Side-chain changes in a minibinder against a DUF1330 protein

The starting design was a helical minibinder of 87 residues, set against a DUF1330 domain-containing protein from unclassified Gammaproteobacteria. All structures and outcomes described here were computed, so they are plausible predictions that no experiment has checked.

Target sequence: MSVYLVSVCEITNMNDNLKSYAQQSAELITKYGGSYVVRGPAIEVLEGLELNNKSLIIAEFPDVVSIKEFLEGDDYQAIRHLRDGTGIYDIGIFNGAQQG

Starting binder sequence: GPDLSGLTPADREQGITKSEVMIRLLEDPDATAEEVMMLFANIAFGAESPAIADFFDDQHQAVKEDPDIPKDRLARPVEDFLRRLQQ

This is the structural model for those sequences.
Amino acid sequence: MSVYLVSVCEITNMNDNLKSYAQQSAELITKYGGSYVVRGPAIEVLEGLELNNKSLIIAEFPDVVSIKEFLEGDDYQAIRHLRDGTGIYDIGIFNGAQQG
Amino acid sequence: GPDLSGLTPADREQGITKSEVMIRLLEDPDATAEEVMMLFANIAFGAESPAIADFFDDQHQAVKEDPDIPKDRLARPVEDFLRRLQQ
Repeated sequence: MSVYLVSVCEITNMNDNLKSYAQQSAELITKYGGSYVVRGPAIEVLEGLELNNKSLIIAEFPDVVSIKEFLEGDDYQAIRHLRDGTGIYDIGIFNGAQQG
Repeated sequence: GPDLSGLTPADREQGITKSEVMIRLLEDPDATAEEVMMLFANIAFGAESPAIADFFDDQHQAVKEDPDIPKDRLARPVEDFLRRLQQ
């Protein structure tokens, strides 16, 4: 069963550090067995205000262990600071739904 | 304009969708400069390729430096970018 690292990102200050973070974090996600399934703003916000002008990032991983190895790894920890002061990030880990 | 020759078909389609989302916001008379600026940044942050990221970041910086730019003036380069992606 796949597991999903889900981020709702409100970017308020795009700078060179954040660009570097985006590049390096994408490489690390792949290294730890993840792949992106959603990256960007809503095609349309149908109801509510929480998704307005934000990016939804969803990366699929094979298991929770893989996500935690990515997040707790020295390589990710070394770059996490690059997103400091750039926005508000709501991040969580979710199980995939049963699929046919 | 930006060099689009290296985009995969998938990256090109994502750029098209994101450009269409941006154009819809720019056509909204109630959209604020802050909303426009933030959407440019959030598209750039999630972009699949450097060419797409750089284009939207340039627009983000333009609004950041001059929040009074009329939305129809901001829409023109996005519409041109969309047209190039569709070729």

The binder's first helix lay along the target loop around Ile43. Its second helix crossed the middle of the site, where Asn42 hydrogen-bonded to the target backbone and Phe45 sat among target Cys9, Ile11, Leu18 and Ala22. The third helix reached target Asn13 and Lys19. Each trial was built on and compared with the best design so far, called the reference.

The first trial put tyrosine in place of Gln14 in the first helix and glutamate in place of Pro77 in the fourth. Neither original residue had a steady target contact. The variant ranked far higher and became the reference. Tyr14 lay against target Gly40, and binder Lys18 moved its hydrogen bond from the backbone of target Arg39 to that of Pro41. Glu77 made no lasting contact. An aromatic ring suits the exposed backbone at a glycine, but the two mutations were not tested apart.

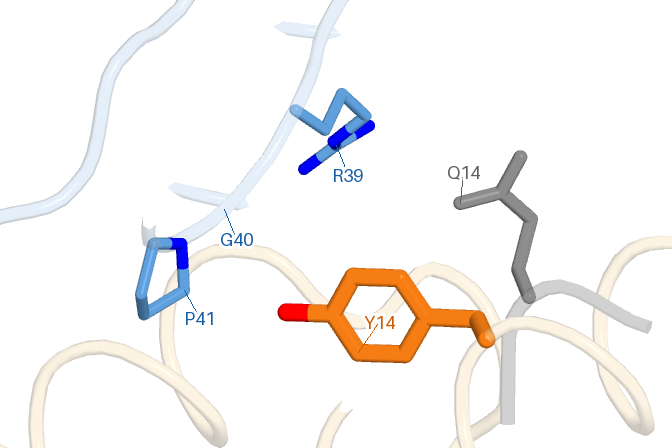
Tyrosine (orange) in place of binder Gln14 (gray), with target Arg39, Gly40 and Pro41 (blue). Only one of the repeated predictions is pictured each time, with dashes for its possible hydrogen bonds; the text counts only contacts that most of the models share.

Next came alanine in place of Asp57, a third-helix residue that touched target Met14 and formed a salt bridge with target Lys19. This was predicted to be helpful and was carried forward. Ala57 only grazed those residues, but binder Ala44 now met target Met14, while binder Tyr14 and Phe45 reached target Arg39 and Tyr89, respectively. Perhaps holding a carboxylate against a methionine had cost more than the salt bridge returned.

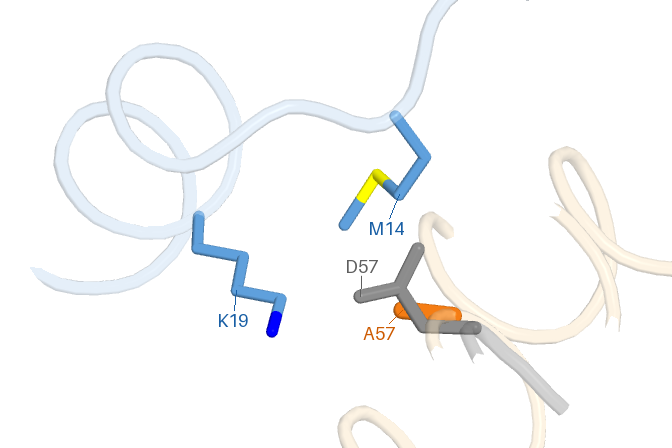
Alanine in place of binder Asp57, with target Met14 and Lys19.

The third trial placed glutamine in place of Glu48, a loop residue salt-bridged to target Arg39. The mutation was predicted to be harmless but no improvement, so the reference stood. Gln48 still rested on the arginine, which gained a hydrogen bond to the backbone of binder Phase45. That bond may have compensated, or the charge pair may have been worth little.

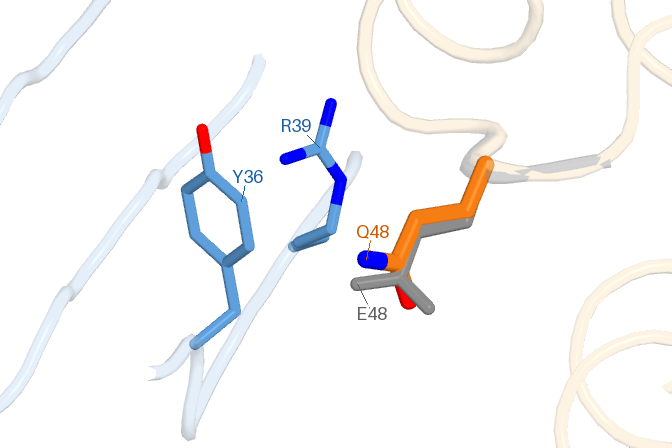
Glutamine in place of binder Glu48, with target Tyr36 and Arg39.

The fourth trial combined phenylalanine in place of Ala41 with methionine in place of Phe45, both in the second helix. Ala41 had touched target Ile11, and Phe45 had filled a hydrophobic pocket of target Cys9, Ile11, Met14, Leu18, Ala22 and Tyr89. The pair ranked far lower, and the binder could not be placed reliably. Crowding at position 41 and loss of the ring at 45 are both plausible causes.

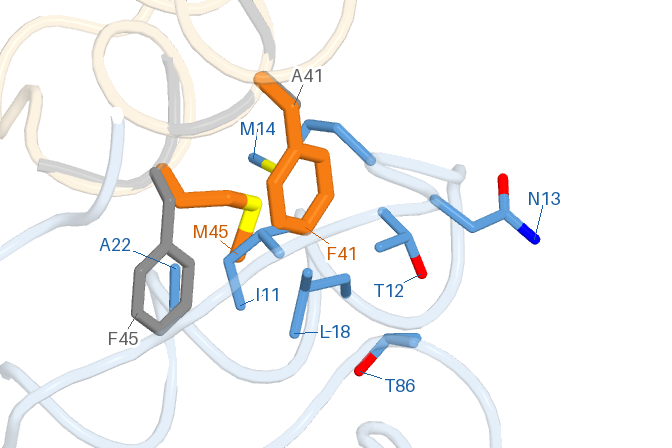
Phenylalanine in place of binder Ala41 and methionine in place of Phe45, overlaid on the reference pose near target Ile11, Met14, Leu18 and Ala22.

In the fifth trial, threonine went in place of Asn42, which had hydrogen-bonded to the backbones of target Ile11 and Asn53 and also touched target Lys54 and Ser55. The mutation was expected to reduce affinity and was dropped. Thr42 kept the same neighbours but neither hydrogen bond, probably because its short, branched side chain could not bridge them as the amide had.

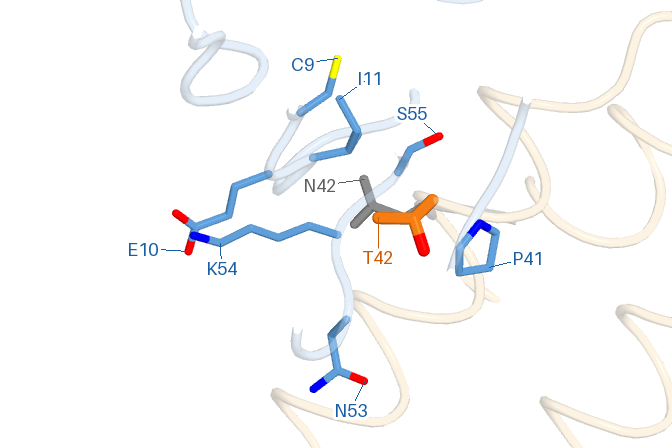
Threonine in place of binder Asn42, with target Ile11, Asn53, Lys54 and Ser55.

The sixth trial used glycine in place of Met22, a first-helix residue with no steady target contact, and tyrosine in place of His60, which touched target Met14 and bonded to its backbone from the third helix. Together they were predicted to be very harmful. Tyr60 preserved the histidine's contacts, but binder Asn42 lost its bond to target Ile11. Glycine may have loosened the helix and the binder's own packing, though the larger ring at 60 cannot be excluded.

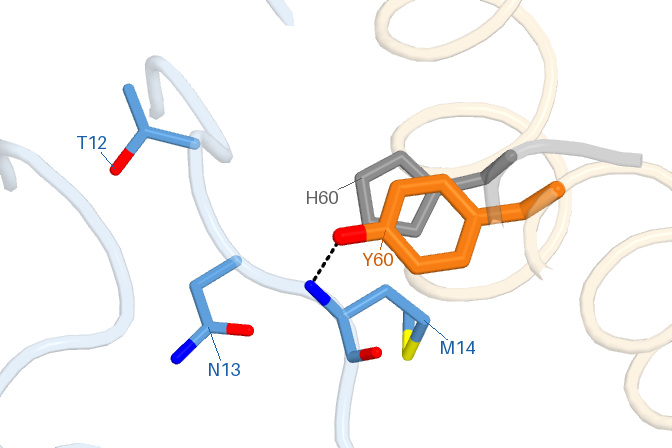
Tyrosine in place of binder His60, with target Thr12, Asn13 and Met14.

Leucine in place of Met38 followed, at a second-helix position that had contacted target Glu10 and Asn53. This variant ranked higher and became the reference. Leu38 settled against target Thr12 instead, and binder Gln61 gained a hydrogen bond to target Asn13. Leucine is less flexible than methionine and may have paid less to be fixed at the interface.

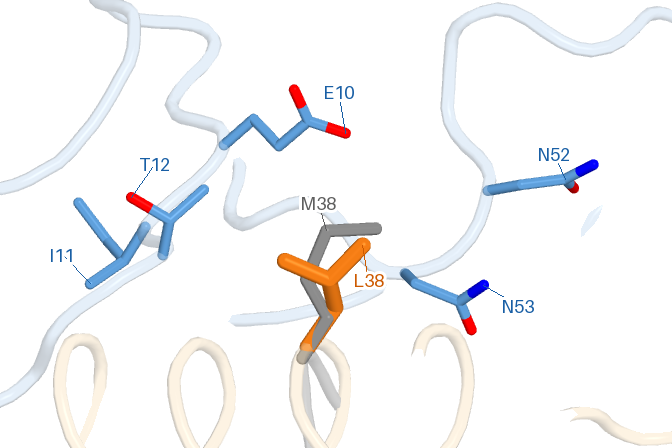
Leucine in place of binder Met38, with target Glu10, Thr12 and Asn53.

The eighth trial paired methionine in place of Ala41, beside target Ile11, with glutamine in place of Glu48, the partner of target Arg39. It ranked lower. Met41 reached target Met14 as well as Ile11, but the salt bridge went, and binder Tyr14 and Leu38 left target Gly40 and Thr12, respectively. Since the glutamine alone had been neutral in an earlier reference, bulk at 41 was the likelier cause.

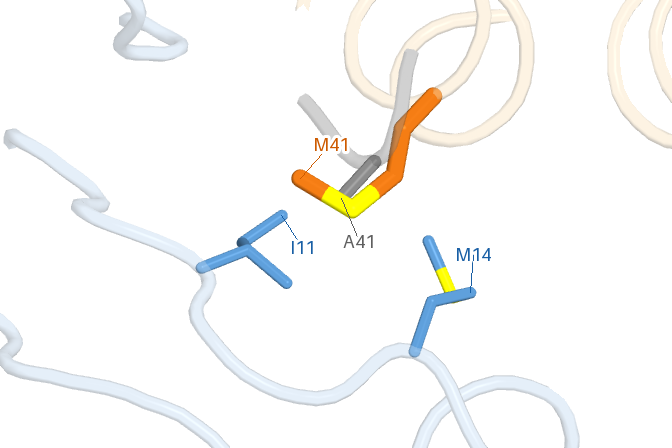
Methionine in place of binder Ala41, with target Ile11 and Met14.

The ninth trial introduced serine in place of Glu35, which only brushed target Asn53, and histidine in place of Gln61, which hydrogen-bonded to target Asn13 and the backbone of Met14. The ranking hardly moved, and neither was kept. Ser35 remained marginal, while His61 retained the backbone bond alone, suggesting that the bond to target Asn13 contributed little.

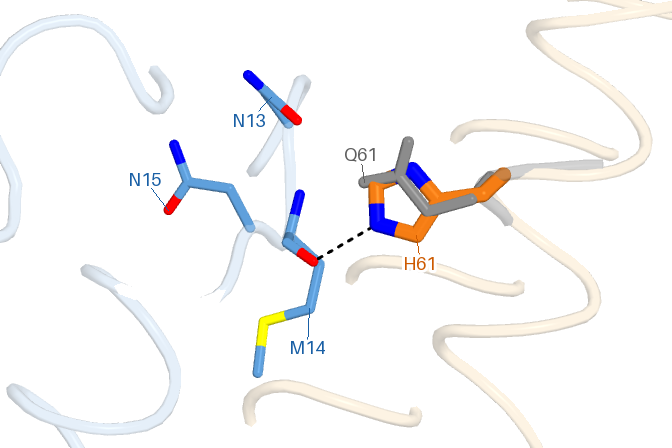
Histidine in place of binder Gln61, with target Asn13, Met14 and Asn15.

The tenth trial had leucine in place of Asn42, the bridge between the backbones of target Ile11 and Asn53, and threonine in place of Ile43, which leaned on target Pro41. The pair was expected to reduce affinity greatly. Leu42 touched more of the target, and its backbone bonded to target Ser55, but the bridge was gone. Thr43 still met the proline. Extra packing apparently could not replace the amide's bonds, although the smaller, more polar residue at 43 may have shared the blame.

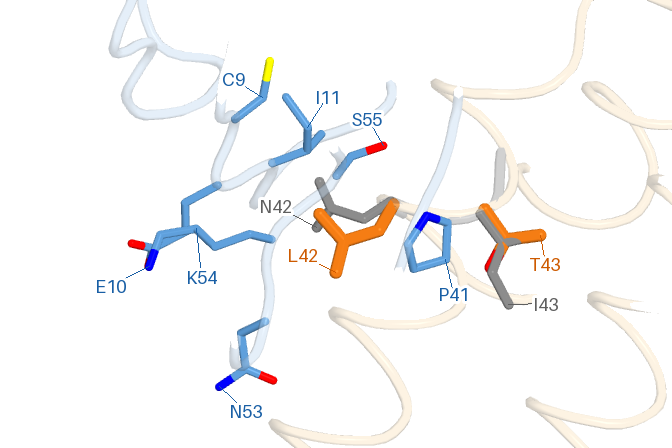
Leucine in place of binder Asn42 and threonine in place of Ile43, with target Ile11, Pro41, Asn53 and Ser55.

In the eleventh trial, isoleucine in place of Tyr14 came with tryptophan in place of Asp54. The tyrosine had covered target Gly40, and the third-helix aspartate had paired with target Lys19. This variant ranked far lower. Ile14 found no steady contact, binder Lys18 shifted back from target Pro41 to Arg39, and Trp54 lay against target Lys19 with no charge to offer. Losing either the ring or the salt bridge could account for the fall.

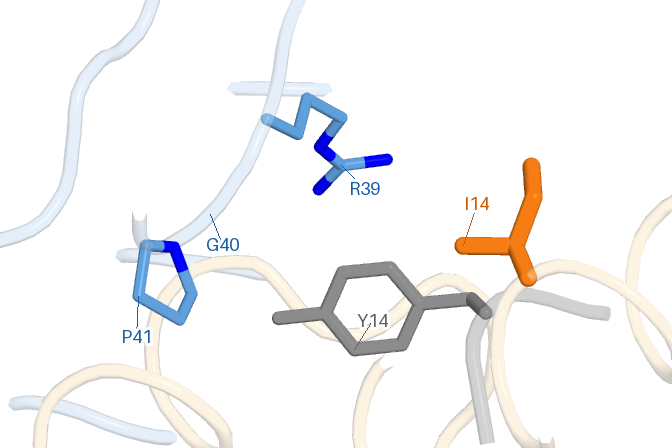
Isoleucine in place of binder Tyr14, with target Arg39, Gly40 and Pro41.

The twelfth trial put lysine in place of Phe45, whose ring then sat among target Cys9, Ile11, Met14, Leu18 and Ile57. This single mutation was predicted to be very harmful and left no dependable bound arrangement. The likely reason is that it removed a broad nonpolar surface and presented a charge to a hydrophobic pocket.

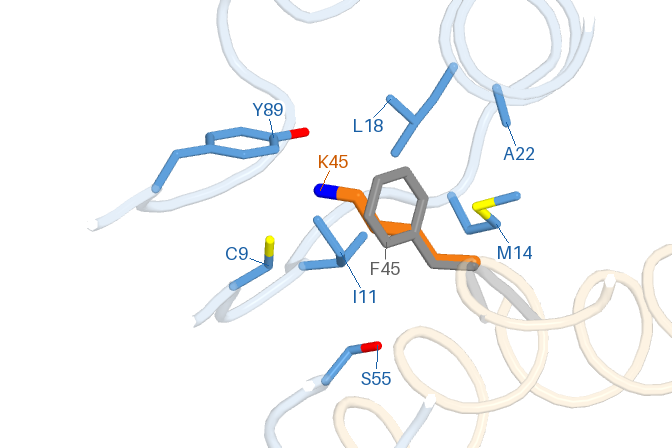
Lysine in place of binder Phe45, overlaid on the reference pose near target Cys9, Ile11, Met14 and Leu18.

Then came glutamate in place of Asn42 and tyrosine in place of Gln61. The asparagine had hydrogen-bonded to target Ile11 and Asn53, and the glutamine to target Asn13 and Met14. The result ranked far below the reference. Glu42 bonded to target Ile11 and Ser55 but not to Asn53, and Tyr61 merely touched target Met14, which lost contact with binder Ala44 and Phe45. A charged carboxylate cannot donate hydrogen bonds as an amide does, and the tyrosine may also have disturbed the packing.

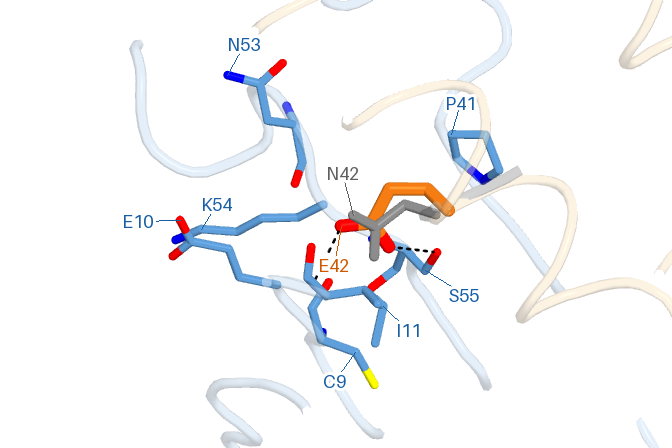
Glutamate in place of binder Asn42, with target Ile11, Asn53, Lys54 and Ser55.

The fourteenth trial put lysine in place of Leu25, which grazed target Asn53 from the first helix, and methionine in place of Ala53, a third-helix residue with no steady target contact. The pair was expected to enhance affinity and entered the reference. Lys25 hydrogen-bonded to target Asn53, while Met53 lay against target Met14 and Lys19. Each longer side chain seems to have reached a suitable partner, one polar and one largely nonpolar, so either or both may have helped.

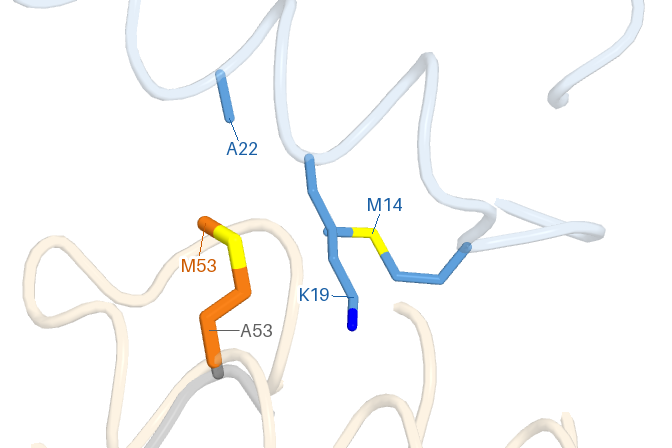
Methionine in place of binder Ala53, with target Met14, Lys19 and Ala22.

The fifteenth trial brought arginine in place of both Leu39 and Ala44, second-helix residues that touched target Pro41 and Met14, respectively. It ranked far lower, with no trustworthy placement of the binder. Large charged side chains probably fitted poorly at these nonpolar contacts, though their separate effects are unknown.

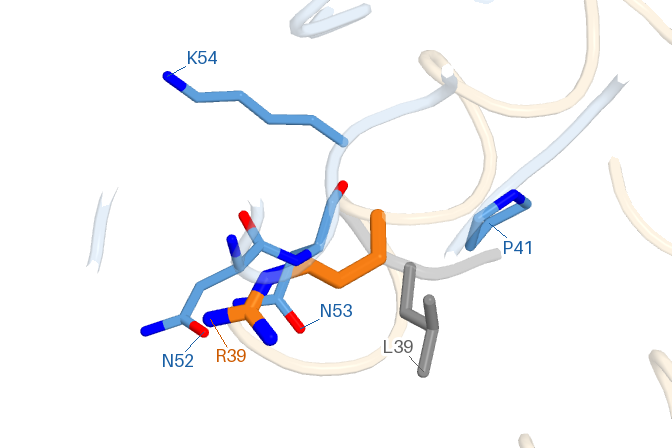
Arginine in place of binder Leu39, overlaid on the reference pose near target Pro41, Asn53 and Lys54.

Glutamine was then tried in place of Arg24, which hydrogen-bonded to the backbone of target Ile43. Predicted affinity was about the same, and the reference was retained. Gln24 had no steady contact and nothing else changed, so this first-helix bond appears to have been dispensable, perhaps because water could replace it.

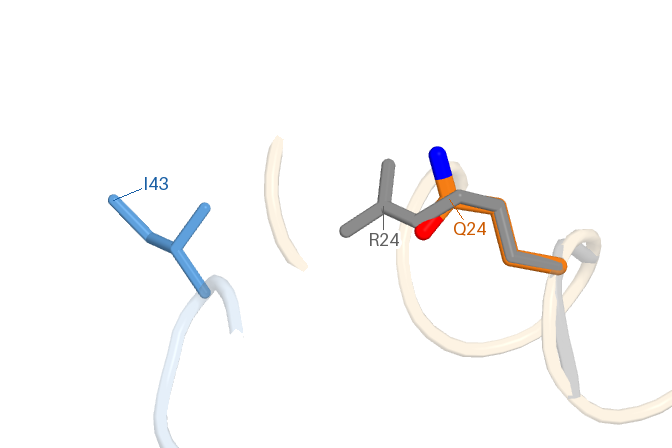
Glutamine in place of binder Arg24, with target Ile43.

The seventeenth trial used glutamine in place of Lys18, which rested on target Pro41 and bonded to its backbone. It ranked level with the reference and was not adopted. Gln18 made both contacts, although binder Tyr14 lost touch with target Arg39. A neutral hydrogen-bond donor seemed to serve as well as a charged one.

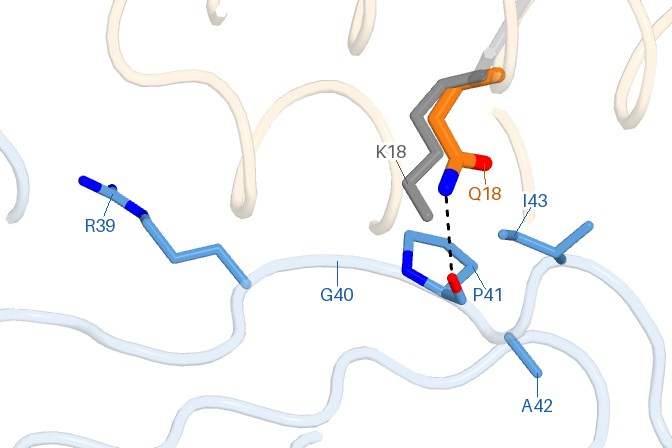
Glutamine in place of binder Lys18, with the target segment from Arg39 to Ile43.

The eighteenth trial put isoleucine in place of Ala41, whose methyl group met target Ile11. It was predicted to be harmful. Ile41 touched the whole target stretch from Ile11 to Met14, but that methionine lost its packing with binder Ala44 and Met53 and its backbone bond to binder His60. As with the other large residues tried here, the extra bulk probably propped the surfaces apart.

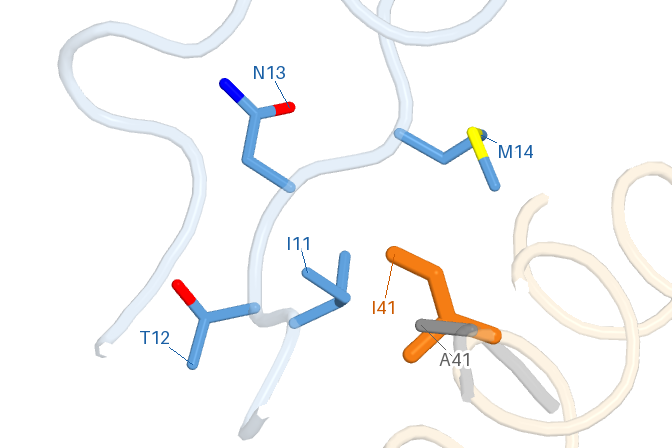
Isoleucine in place of binder Ala41, with target Ile11, Thr12, Asn13 and Met14.

The best design overall came from the fourteenth trial and carried Tyr14, Lys25, Leu38, Met53, Ala57 and Glu77. It ranked far higher than the start, and its interface was predicted with confidence.

Its sequence: GPDLSGLTPADREYGITKSEVMIRKLEDPDATAEEVMLLFANIAFGAESPAIMDFFADQHQAVKEDPDIPKDRLAREVEDFLRRLQQ

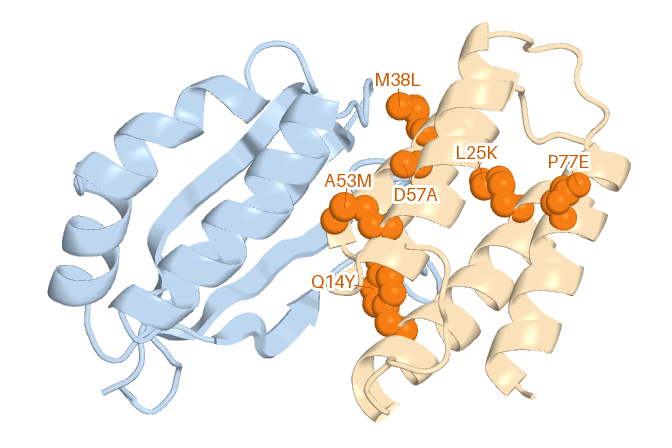
The whole final complex, with the target in pale blue, the binder in pale orange and side chains that differ from the start as orange spheres.

Against this target, the predictions favor a binder anchored by its second helix, with phenylalanine at 45 in the hydrophobic pocket, asparagine at 42 bridging the backbones of target Ile11 and Asn53, a small alanine at 41 and leucine at 38. They also favor nonpolar company for target Met14, supplied by binder Ala44, Met53 and Ala57. Paired mutations provide the only support for Ala44 and Met53, as they do for tyrosine at binder position 14 over target Gly40 and lysine at 25 beside target Asn53.

The polar binder positions 18, 24, 35, 48 and 61 each accepted another polar residue with little predicted effect. The predictions argue against bulk at 41, loss of the amide at 42 and charge at 45, and less certainly against arginine at 39 or 44 and glycine within the first helix. Additional contacts at the centre were not favored when they came at the expense of backbone hydrogen bonds or close packing nearby.